Student: The target is a serine/threonine protein kinase from a Polyangiaceae bacterium: MNRLAFLLLAPLAILTGCTHDPAIATPDDFAELDGGDHHAYRATNASGVVVGVRSEKNDPKGNLDFWSQALANKLEKGGYKKVGSDLVTTSAGVQGRRLKYEIDKSGRTSEYWITIFVTAKDVVVVEAGGDSAFFDEKTEKQVDQAIKSLELG

The starting minibinder is: NKEIREVKQHLKFVRSLLKKENPEEALKNVFRGIKLISGSKSDLEYLFASEEMRKIYKEQWKKSKNVKEFLIALEKKLEKLLKKEEKEEKKK

Structure prediction before any mutation:
């Protein structure tokens, strides 16, 4: 039996005035998907480039450098090869660290970007990935725009 | 209107898949991208944005003999839903 994303249950009843799920603006050519069990947001284009947003507790409490290094270590142990890193500032003025990876599997190379934002309470990540052949300059700009549109609440 | 926006996104997405040289391979690429970001539970569950969209996608998937037939039928259903939603919005 089906479990689609059920919902932001009654956000006003739970949170008075201050807190919302993280949100991004869906880029052109992308269609929003159900977030499933773990993502607040997901969207895909027709070439299979997917953007997702998820949130974890900032526990143990750490800063951006701590969480960026922890995630980088985990990804590198998983066979992801780092191809870039930069700082990103959203339109709302929040700074995060973007890590760019490639991974080879079954004769295919995929791009995987993870952009990490850390607040006192949460670690919010924007993930993006797909086959390297389809993660072209136009798509990179769309993903970059989506990352920079992030609002943490 | 969020519902109109979601239907428009999915209509454009379906049309983009149909324009690919091989729509079946294009849809497989979508499932690969979803697996890359999310891991795997069920391929069809990853295409659903809302319960209404889930019903439409599942219905057409069950009726269709192949991916191209599925996407054509889905396009027609989404076009009708969009017209209905736009008509209801104008009543305001």
């Amino acid at each position: 039996m089906n479990r689609l994303a059920f919902l932001l249950l009654a956000p006003l009843a739970i949170l008075t005035g201050c807190t919302h799920d993280p949100a991004i603006a869906t880029p052109d050519d992308f269609a929003e998907l159900d977030g499933g069990d773990h993502h607040a947001y997901r969207a895909t284009n027709a070439s299979g480039v997917v953007v997702g947003v998820r949130s974890e507790k900032n526990d143990p409490k750490g800063n951006l450098d701590f969480w960026s290094q922890a995630l980088a270590n985990k990804l590198e142990k998983g066979g992801y090869k780092k191809v870039g890193s930069d700082l990103v500032t959203t339109s709302a003025g929040v700074q995060g660290r973007r890590l760019k990876y490639e991974i080879d599997k079954s004769g295919r190379t995929s791009e995987y970007w993870i952009t990490i934002f850390v607040t006192a309470k949460d670690v919010v990540v924007v993930e993006a990935g797909g086959d390297s052949a389809f993660f072209d300059e136009k798509t990179e700009k769309q993903v970059d725009q989506a990352i920079k549109s992030l609002e943490l609440g | 209107n969020k519902e109109i926006r979601e239907v428009k996104q999915h209509l454009k997405f379906v049309r983009s898949l149909l324009k690919k040289e091989n729509p079946e391979e294009a849809l497989k690429n979508v499932f690969r991208g979803i697996k890359l970001i999310s891991g795997s539970k069920s391929d069809l569950e990853y295409l659903f944005a809302s319960e209404e969209m889930r019903k439409i996608y599942k219905e057409q998937w069950k009726k269709s003999k192949n991916v191209k037939e599925f996407l054509i039928a889905l396009e027609k259903k989404l076009e009708k839903l969009l017209k209905k939603e736009e008509k209801e919005e104008k009543k305001k």

Tutor: All structures and binding effects here are model predictions, not experimental findings.

Student: Should I prioritize p.Leu17Gln/p.Leu36Val when choosing which binders to make?

Tutor: No, predicted binding falls sharply. Binder Leu17 rests against target Ala46, whereas glutamine hydrogen-bonds to its backbone. Binder Val36 keeps the contact with target Gly129 and adds Tyr112. Losing nonpolar cover around Ala46 may be the cost, though neither edit is tested alone.

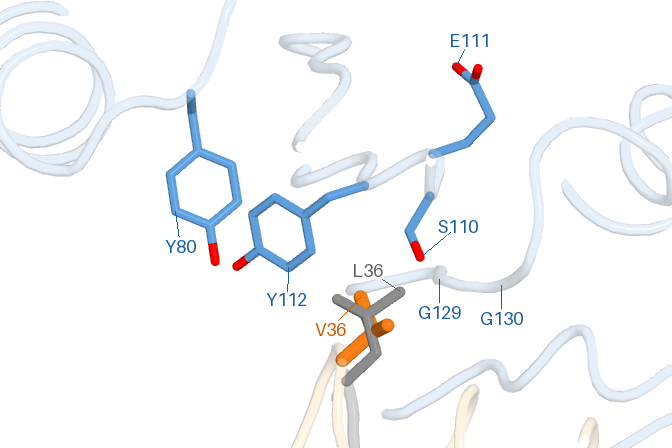
The binder's p.Leu36Val edit, with the old side chain gray, the new orange, and target residues including Tyr112 and Gly129 blue. Here and below, any dashes link polar atoms that lie close in one sampled model; some don't hold up in repeat predictions, and the text doesn't count them.

Student: How does p.Leu17Asp/p.Ala49Glu alter the way the binder recognises the target?

Tutor: Predicted recognition worsens greatly, and no reliable binding arrangement emerges. In the parent sequence, Leu17 meets target Ala46, and Ala49 meets target Glu32 and Leu33. Negative charges plausibly suit neither nonpolar nor acidic neighbours.

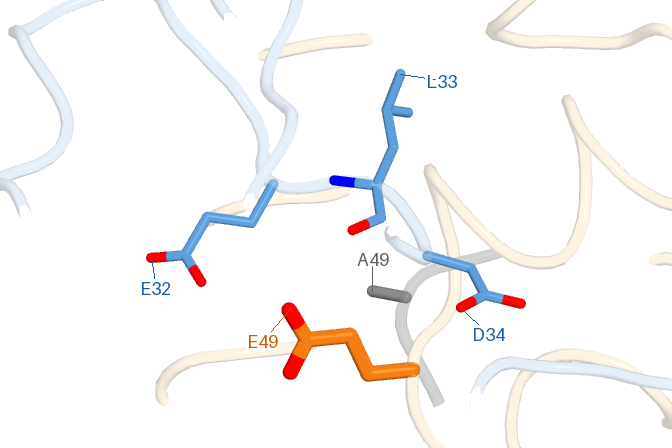
p.Ala49Glu laid onto the parent's pose, with target Glu32, Leu33 and Asp34.

Student: Does the p.Phe13Leu/p.Arg32Pro/p.Tyr46Ala/p.Phe48Tyr mutant bind less or more avidly than the parent sequence?

Tutor: Much less avidly, by prediction. The binder's smaller Leu13 loses target Thr44, its Pro32 loses target Arg108, and its Ala46 loses target Arg42. Binder Tyr48 preserves the backbone hydrogen bond to target Asp34. Proline may also distort the second helix.

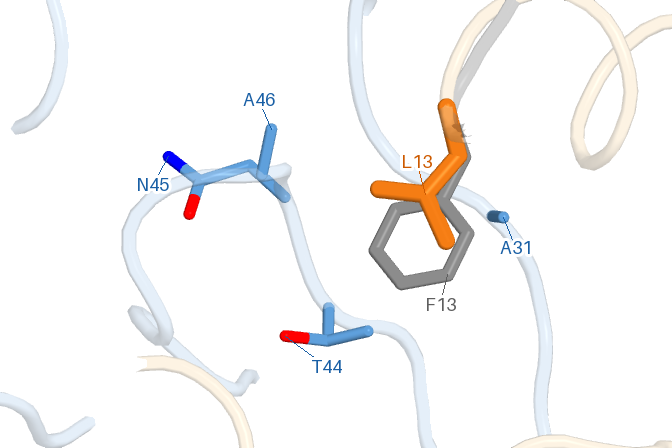
p.Phe13Leu with target Ala31, Thr44, Asn45 and Ala46.

Student: Does the binder bind better with p.Lys12Asp/p.Leu17Tyr/p.Ile34Arg/p.Lys41Pro?

Tutor: No, it is predicted to bind far worse, and cannot be placed with confidence. The edits reverse the charge of binder Lys12, which pairs with target Asp29, and replace binder Leu17 and Ile34, which lie against target Ala46 and Leu33. Any of these could contribute.

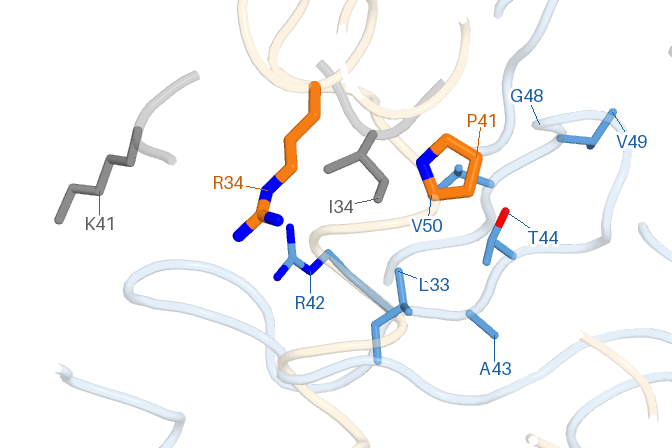
p.Ile34Arg/p.Lys41Pro laid onto the parent's pose, with target Leu33, Arg42 and Val50.

Student: Should I prioritize p.Lys41Asp/p.Ser42Thr/p.Tyr46Asp/p.Glu51Lys?

Tutor: There is no particular reason to; predicted binding is about unchanged. The binder's loop residue Tyr46 leans on target Arg42, which aspartate only grazes, so the ring seems dispensable. The other edited positions make no lasting target contact.

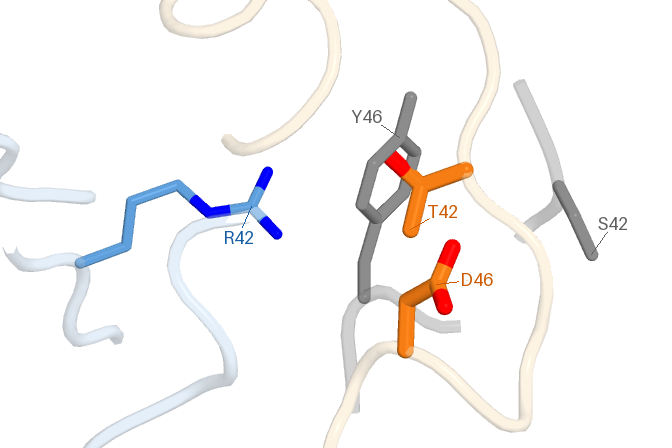
p.Ser42Thr/p.Tyr46Asp with target Arg42.

Student: How does p.Gln9Val/p.Ser16Ala/p.Arg32Met/p.Glu45Ala alter recognition?

Tutor: Modelled recognition worsens greatly. Gln9, on the binder's first helix, hydrogen-bonds to target Glu32, which valine's side chain cannot do. Neighbouring His10 on the binder also loses its hold on target Ala31 and Glu32, suggesting that this polar network matters.

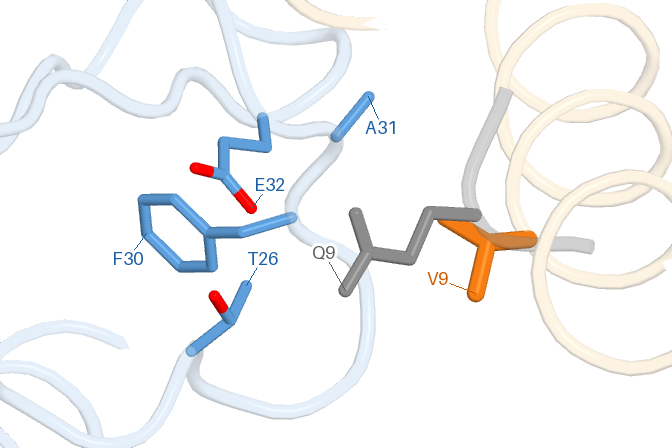
p.Gln9Val with target Ala31 and Glu32.

Student: Would p.His10Asn/p.Arg32Gln/p.Leu36Ile/p.Phe48Lys bind less or more avidly?

Tutor: Less avidly, in the prediction. Binder Asn10 loses histidine's hydrogen bond to the target's Glu32 backbone, and binder Gln32 only brushes target Arg108. Gains, including a salt bridge from binder Lys48 to target Glu32, apparently fail to compensate.

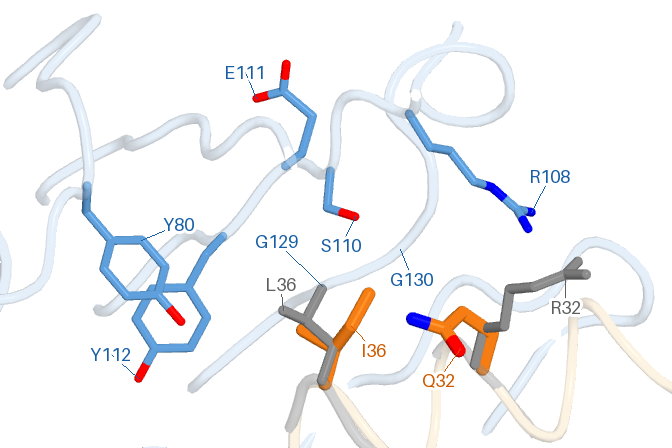
p.Arg32Gln/p.Leu36Ile with target Arg108, Gly129 and Gly130.

Student: Is binding better with p.Glu6Lys/p.Tyr46Asp?

Tutor: Yes, predicted binding is better, and this becomes the parent sequence. Binder Asp46 replaces tyrosine's packing against target Arg42 with a salt bridge. Binder Lys6 only skims target Glu32, but puts a positive charge near that acid. Since p.Tyr46Asp also appears in the earlier neutral mutant, it may not explain the gain alone.

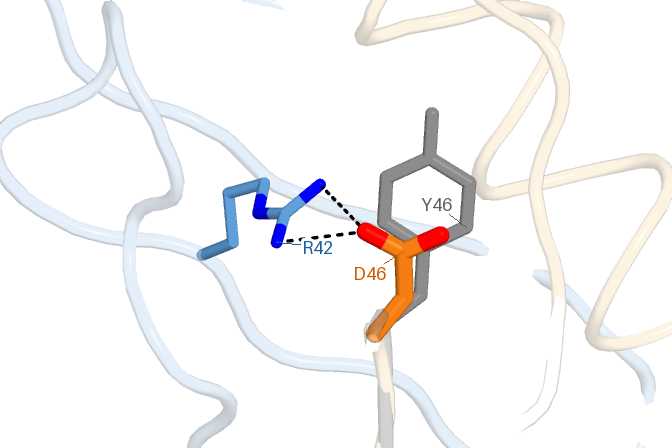
p.Tyr46Asp with target Arg42.

Student: Does p.Ser16Asp/p.Ile34Asp/p.Phe48Tyr/p.Lys77Ala deserve priority?

Tutor: Not particularly; computed binding is about the same, so the parent sequence stays. Binder position 34 trades packing against target Leu33 for a salt bridge to Arg42, while binder Ser38 and Asp46 lose their bonds to that arginine. These changes may cancel.

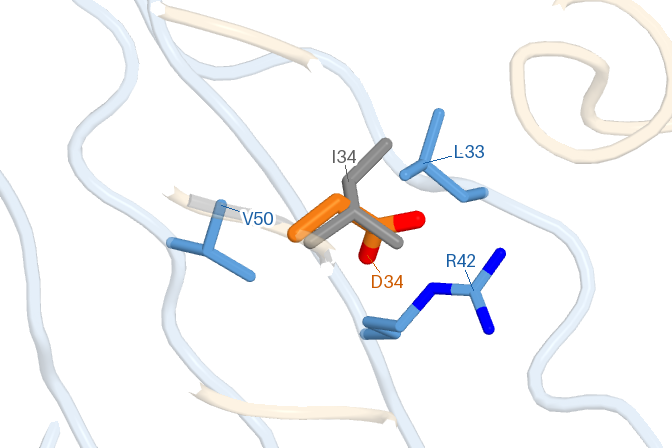
p.Ile34Asp with target Leu33, Arg42 and Val50.

Student: What does p.Ser16Tyr/p.Leu17Phe do to recognition?

Tutor: Predicted recognition is far worse, with no dependable placement on the target. Both binder positions lie by target Ala46 in the parent sequence, and aromatic rings may be too bulky there.

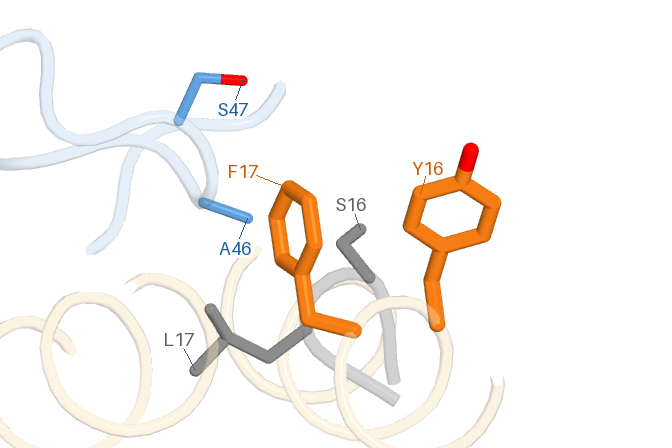
p.Ser16Tyr/p.Leu17Phe laid onto the parent's pose, with target Ala46 and Ser47.

Student: Does p.Arg5Tyr/p.Ser16Asp/p.Leu17Phe/p.Ala49Glu bind less or more avidly?

Tutor: Far less avidly, as modelled. Binder Phe17 still reaches target Ala46, but Tyr5 loses arginine's salt bridge to target Glu32, and Glu49 brings an acid against that same residue. Perhaps through repulsion, the binder's loop also loses its bonds to target Asp34 and Arg42.

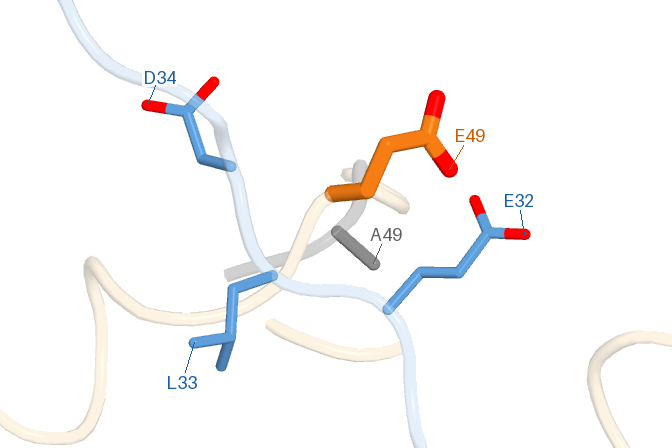
p.Ala49Glu with target Glu32, Leu33 and Asp34.

Student: Does the binder do better with p.Ser16Asp/p.Asp46Ser/p.Glu51Lys/p.Leu74Val?

Tutor: Yes, predicted binding improves, making this the parent sequence. The contacts do not explain why: binder Ser46 gives up the salt bridge to target Arg42, binder Asp16 sits near the like-charged target Asp29, and the other edited positions have no stable target contact.

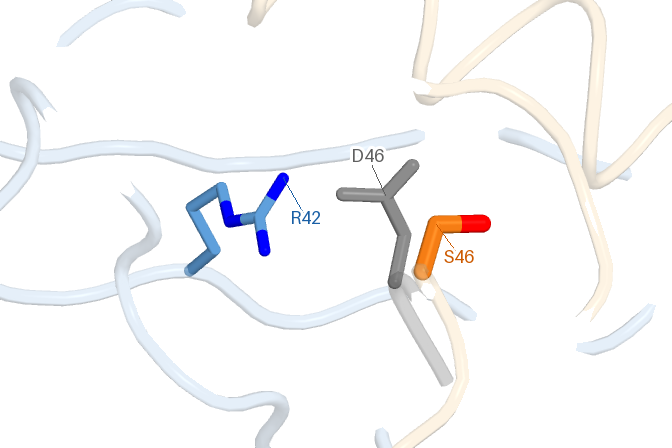
p.Asp46Ser with target Arg42.

Student: Should I prioritize p.Gln9Lys/p.Asn29Gln/p.Arg32Tyr/p.Ala49His?

Tutor: No, expected binding drops steeply. Binder position 9 leaves target Ala31 and Glu32 for the backbone of Thr26 and Pro27, and binder Arg5 loses its salt bridge to target Glu32. New second-helix hydrogen bonds to target Arg108 and Ser110 seem a poor exchange.

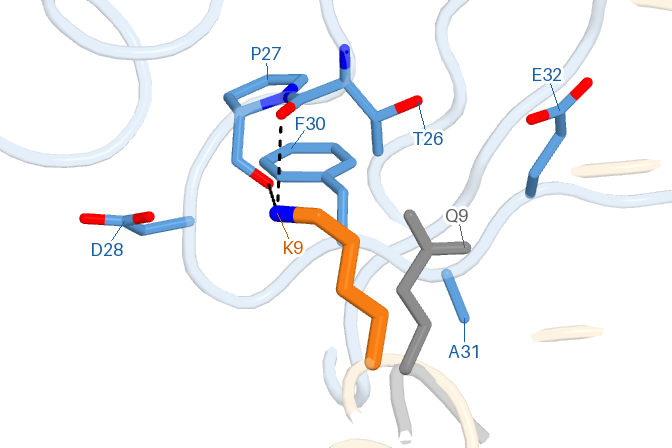
p.Gln9Lys with target Thr26, Pro27, Ala31 and Glu32.

Student: How does p.Glu25Tyr/p.Val30Ala alter recognition?

Tutor: Predicted recognition worsens. Binder Tyr25 offers target Arg108 a hydrogen bond in place of a salt bridge. Binder Val30 fits against target Thr44, Ala46 and Gly48, a surface the shorter alanine scarcely reaches. Either loss could matter.

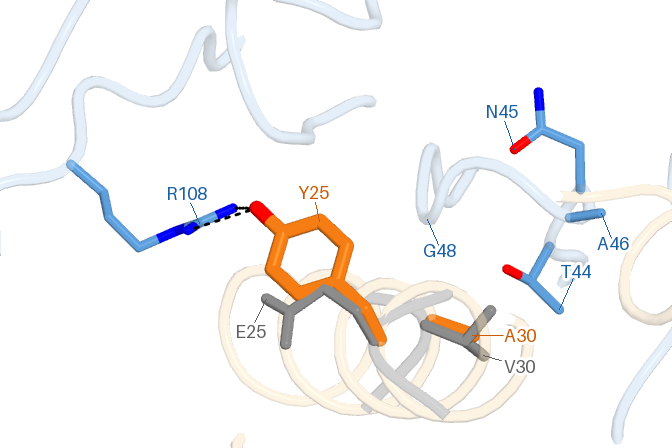
p.Glu25Tyr/p.Val30Ala with target Thr44, Ala46, Gly48 and Arg108.

Student: Is p.Asp16His/p.Ile37Tyr less or more avid than the parent sequence?

Tutor: Less avid, by prediction. Binder Ile37 nestles among target His39, Val50, Tyr112, Glu127 and Ala128; tyrosine keeps only Val50 and Tyr112. A poorer fit probably outweighs any relief from binder His16 removing a negative charge beside target Asp29.

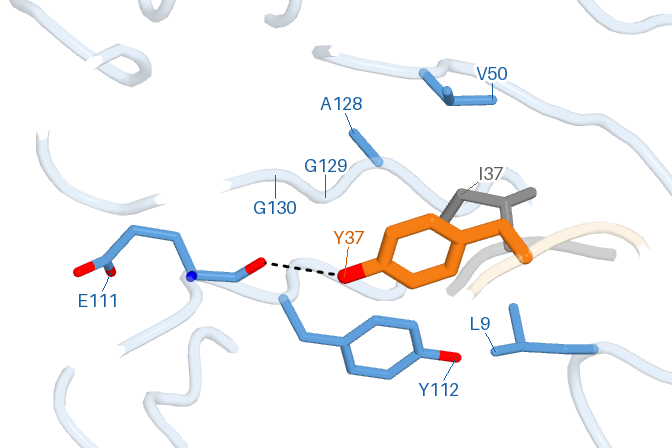
p.Ile37Tyr with target Val50, Tyr112 and Ala128.

Student: Is binding better with p.Ala26Ile/p.Ala49Val?

Tutor: No, computed binding is worse. The larger side chains reach target Phe134 and Leu33 respectively, but binder Lys20 and Val30 stop packing against target Ala46. Added bulk may shift the binder away from that loop.

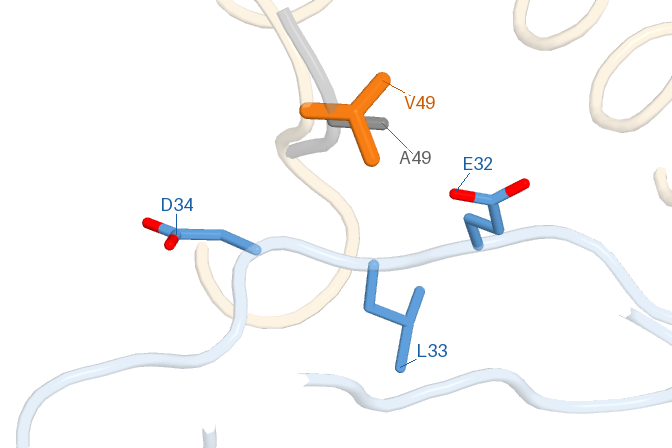
p.Ala49Val with target Glu32, Leu33 and Asp34.

Student: Is p.Phe13Ile/p.Lys20Glu/p.Ala26Pro/p.Arg32Phe one to prioritize?

Tutor: No, predicted binding falls. Binder Ile13 loses the ring's contact with target Thr44, and binder Glu20 loses lysine's contact with target Ala46 and hydrogen bond to Ser47. Proline might also strain the second helix.

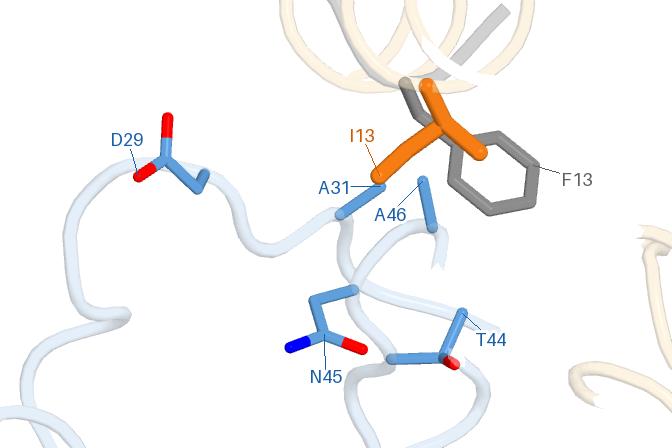
p.Phe13Ile with target Ala31, Thr44, Asn45 and Ala46.

Student: How does p.Glu25Ala/p.Ile37Leu/p.Ser38Asp/p.Leu47Trp affect recognition?

Tutor: Modelled recognition worsens greatly. Binder Ala25 cannot form the salt bridge to target Arg108, and binder Leu37 loses target His39 and Ala128 while gaining Val51. These changes may outweigh binder Asp38's salt bridge to target Arg42 and binder Trp47's new contacts with target Leu33 and Asp34.

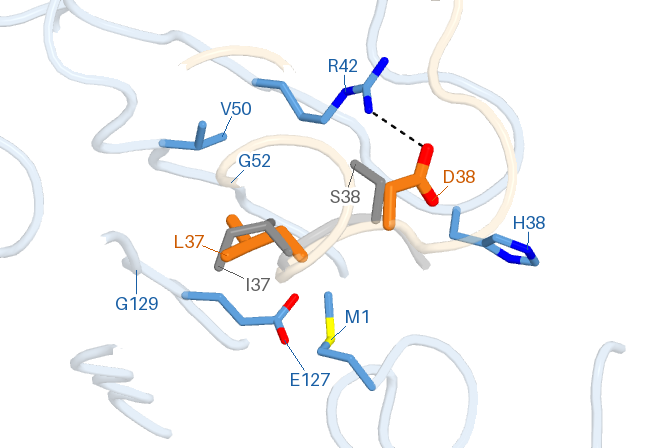
p.Ile37Leu/p.Ser38Asp with target Arg42, Val50 and Glu127.

Student: Which design comes out best?

Tutor: The one carrying p.Glu6Lys/p.Ser16Asp/p.Tyr46Ser/p.Glu51Lys/p.Leu74Val, predicted to bind far better than the start and with a confidently modelled interface: NKEIRKVKQHLKFVRDLLKKENPEEALKNVFRGIKLISGSKSDLESLFASKEMRKIYKEQWKKSKNVKEFLIAVEKKLEKLLKKEEKEEKKK

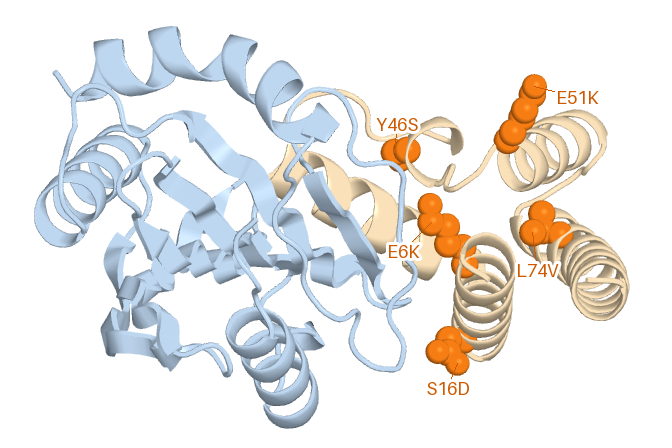
The final complex, with the target pale blue, the binder pale orange, and side chains that differ from the start as orange spheres.

Student: What does this target want from a binder?

Tutor: The edits come in groups, so each preference is an inference. On the binder's first helix, the predictions favor hydrogen-bonding Gln9 and His10 against the target's Glu32 backbone, with positive Arg5, Lys6 and Lys12 near target Glu32 and Asp29. Around target Thr44 to Gly48, they favor the binder's aromatic Phe13, aliphatic Leu17 and Val30, and hydrogen-bonding Lys20.

On the second helix, they favor branched Ile37 against target Val50 and Tyr112, Leu36 against target Gly129, and acidic Glu25 paired with target Arg108. Binder Arg32 seems worth keeping despite its like charge, since every mutant replacing it fares worse. In the binder's loop, position 48 bonds to target Asp34 through its backbone, position 46 tolerates small polar residues, and position 49 appears best left as alanine.

The predictions disfavor polar or aromatic replacements for binder Leu17, extra bulk at 49, reshaping Phe13 or Ile37, prolines in the second helix, and new contacts gained at the expense of these central ones.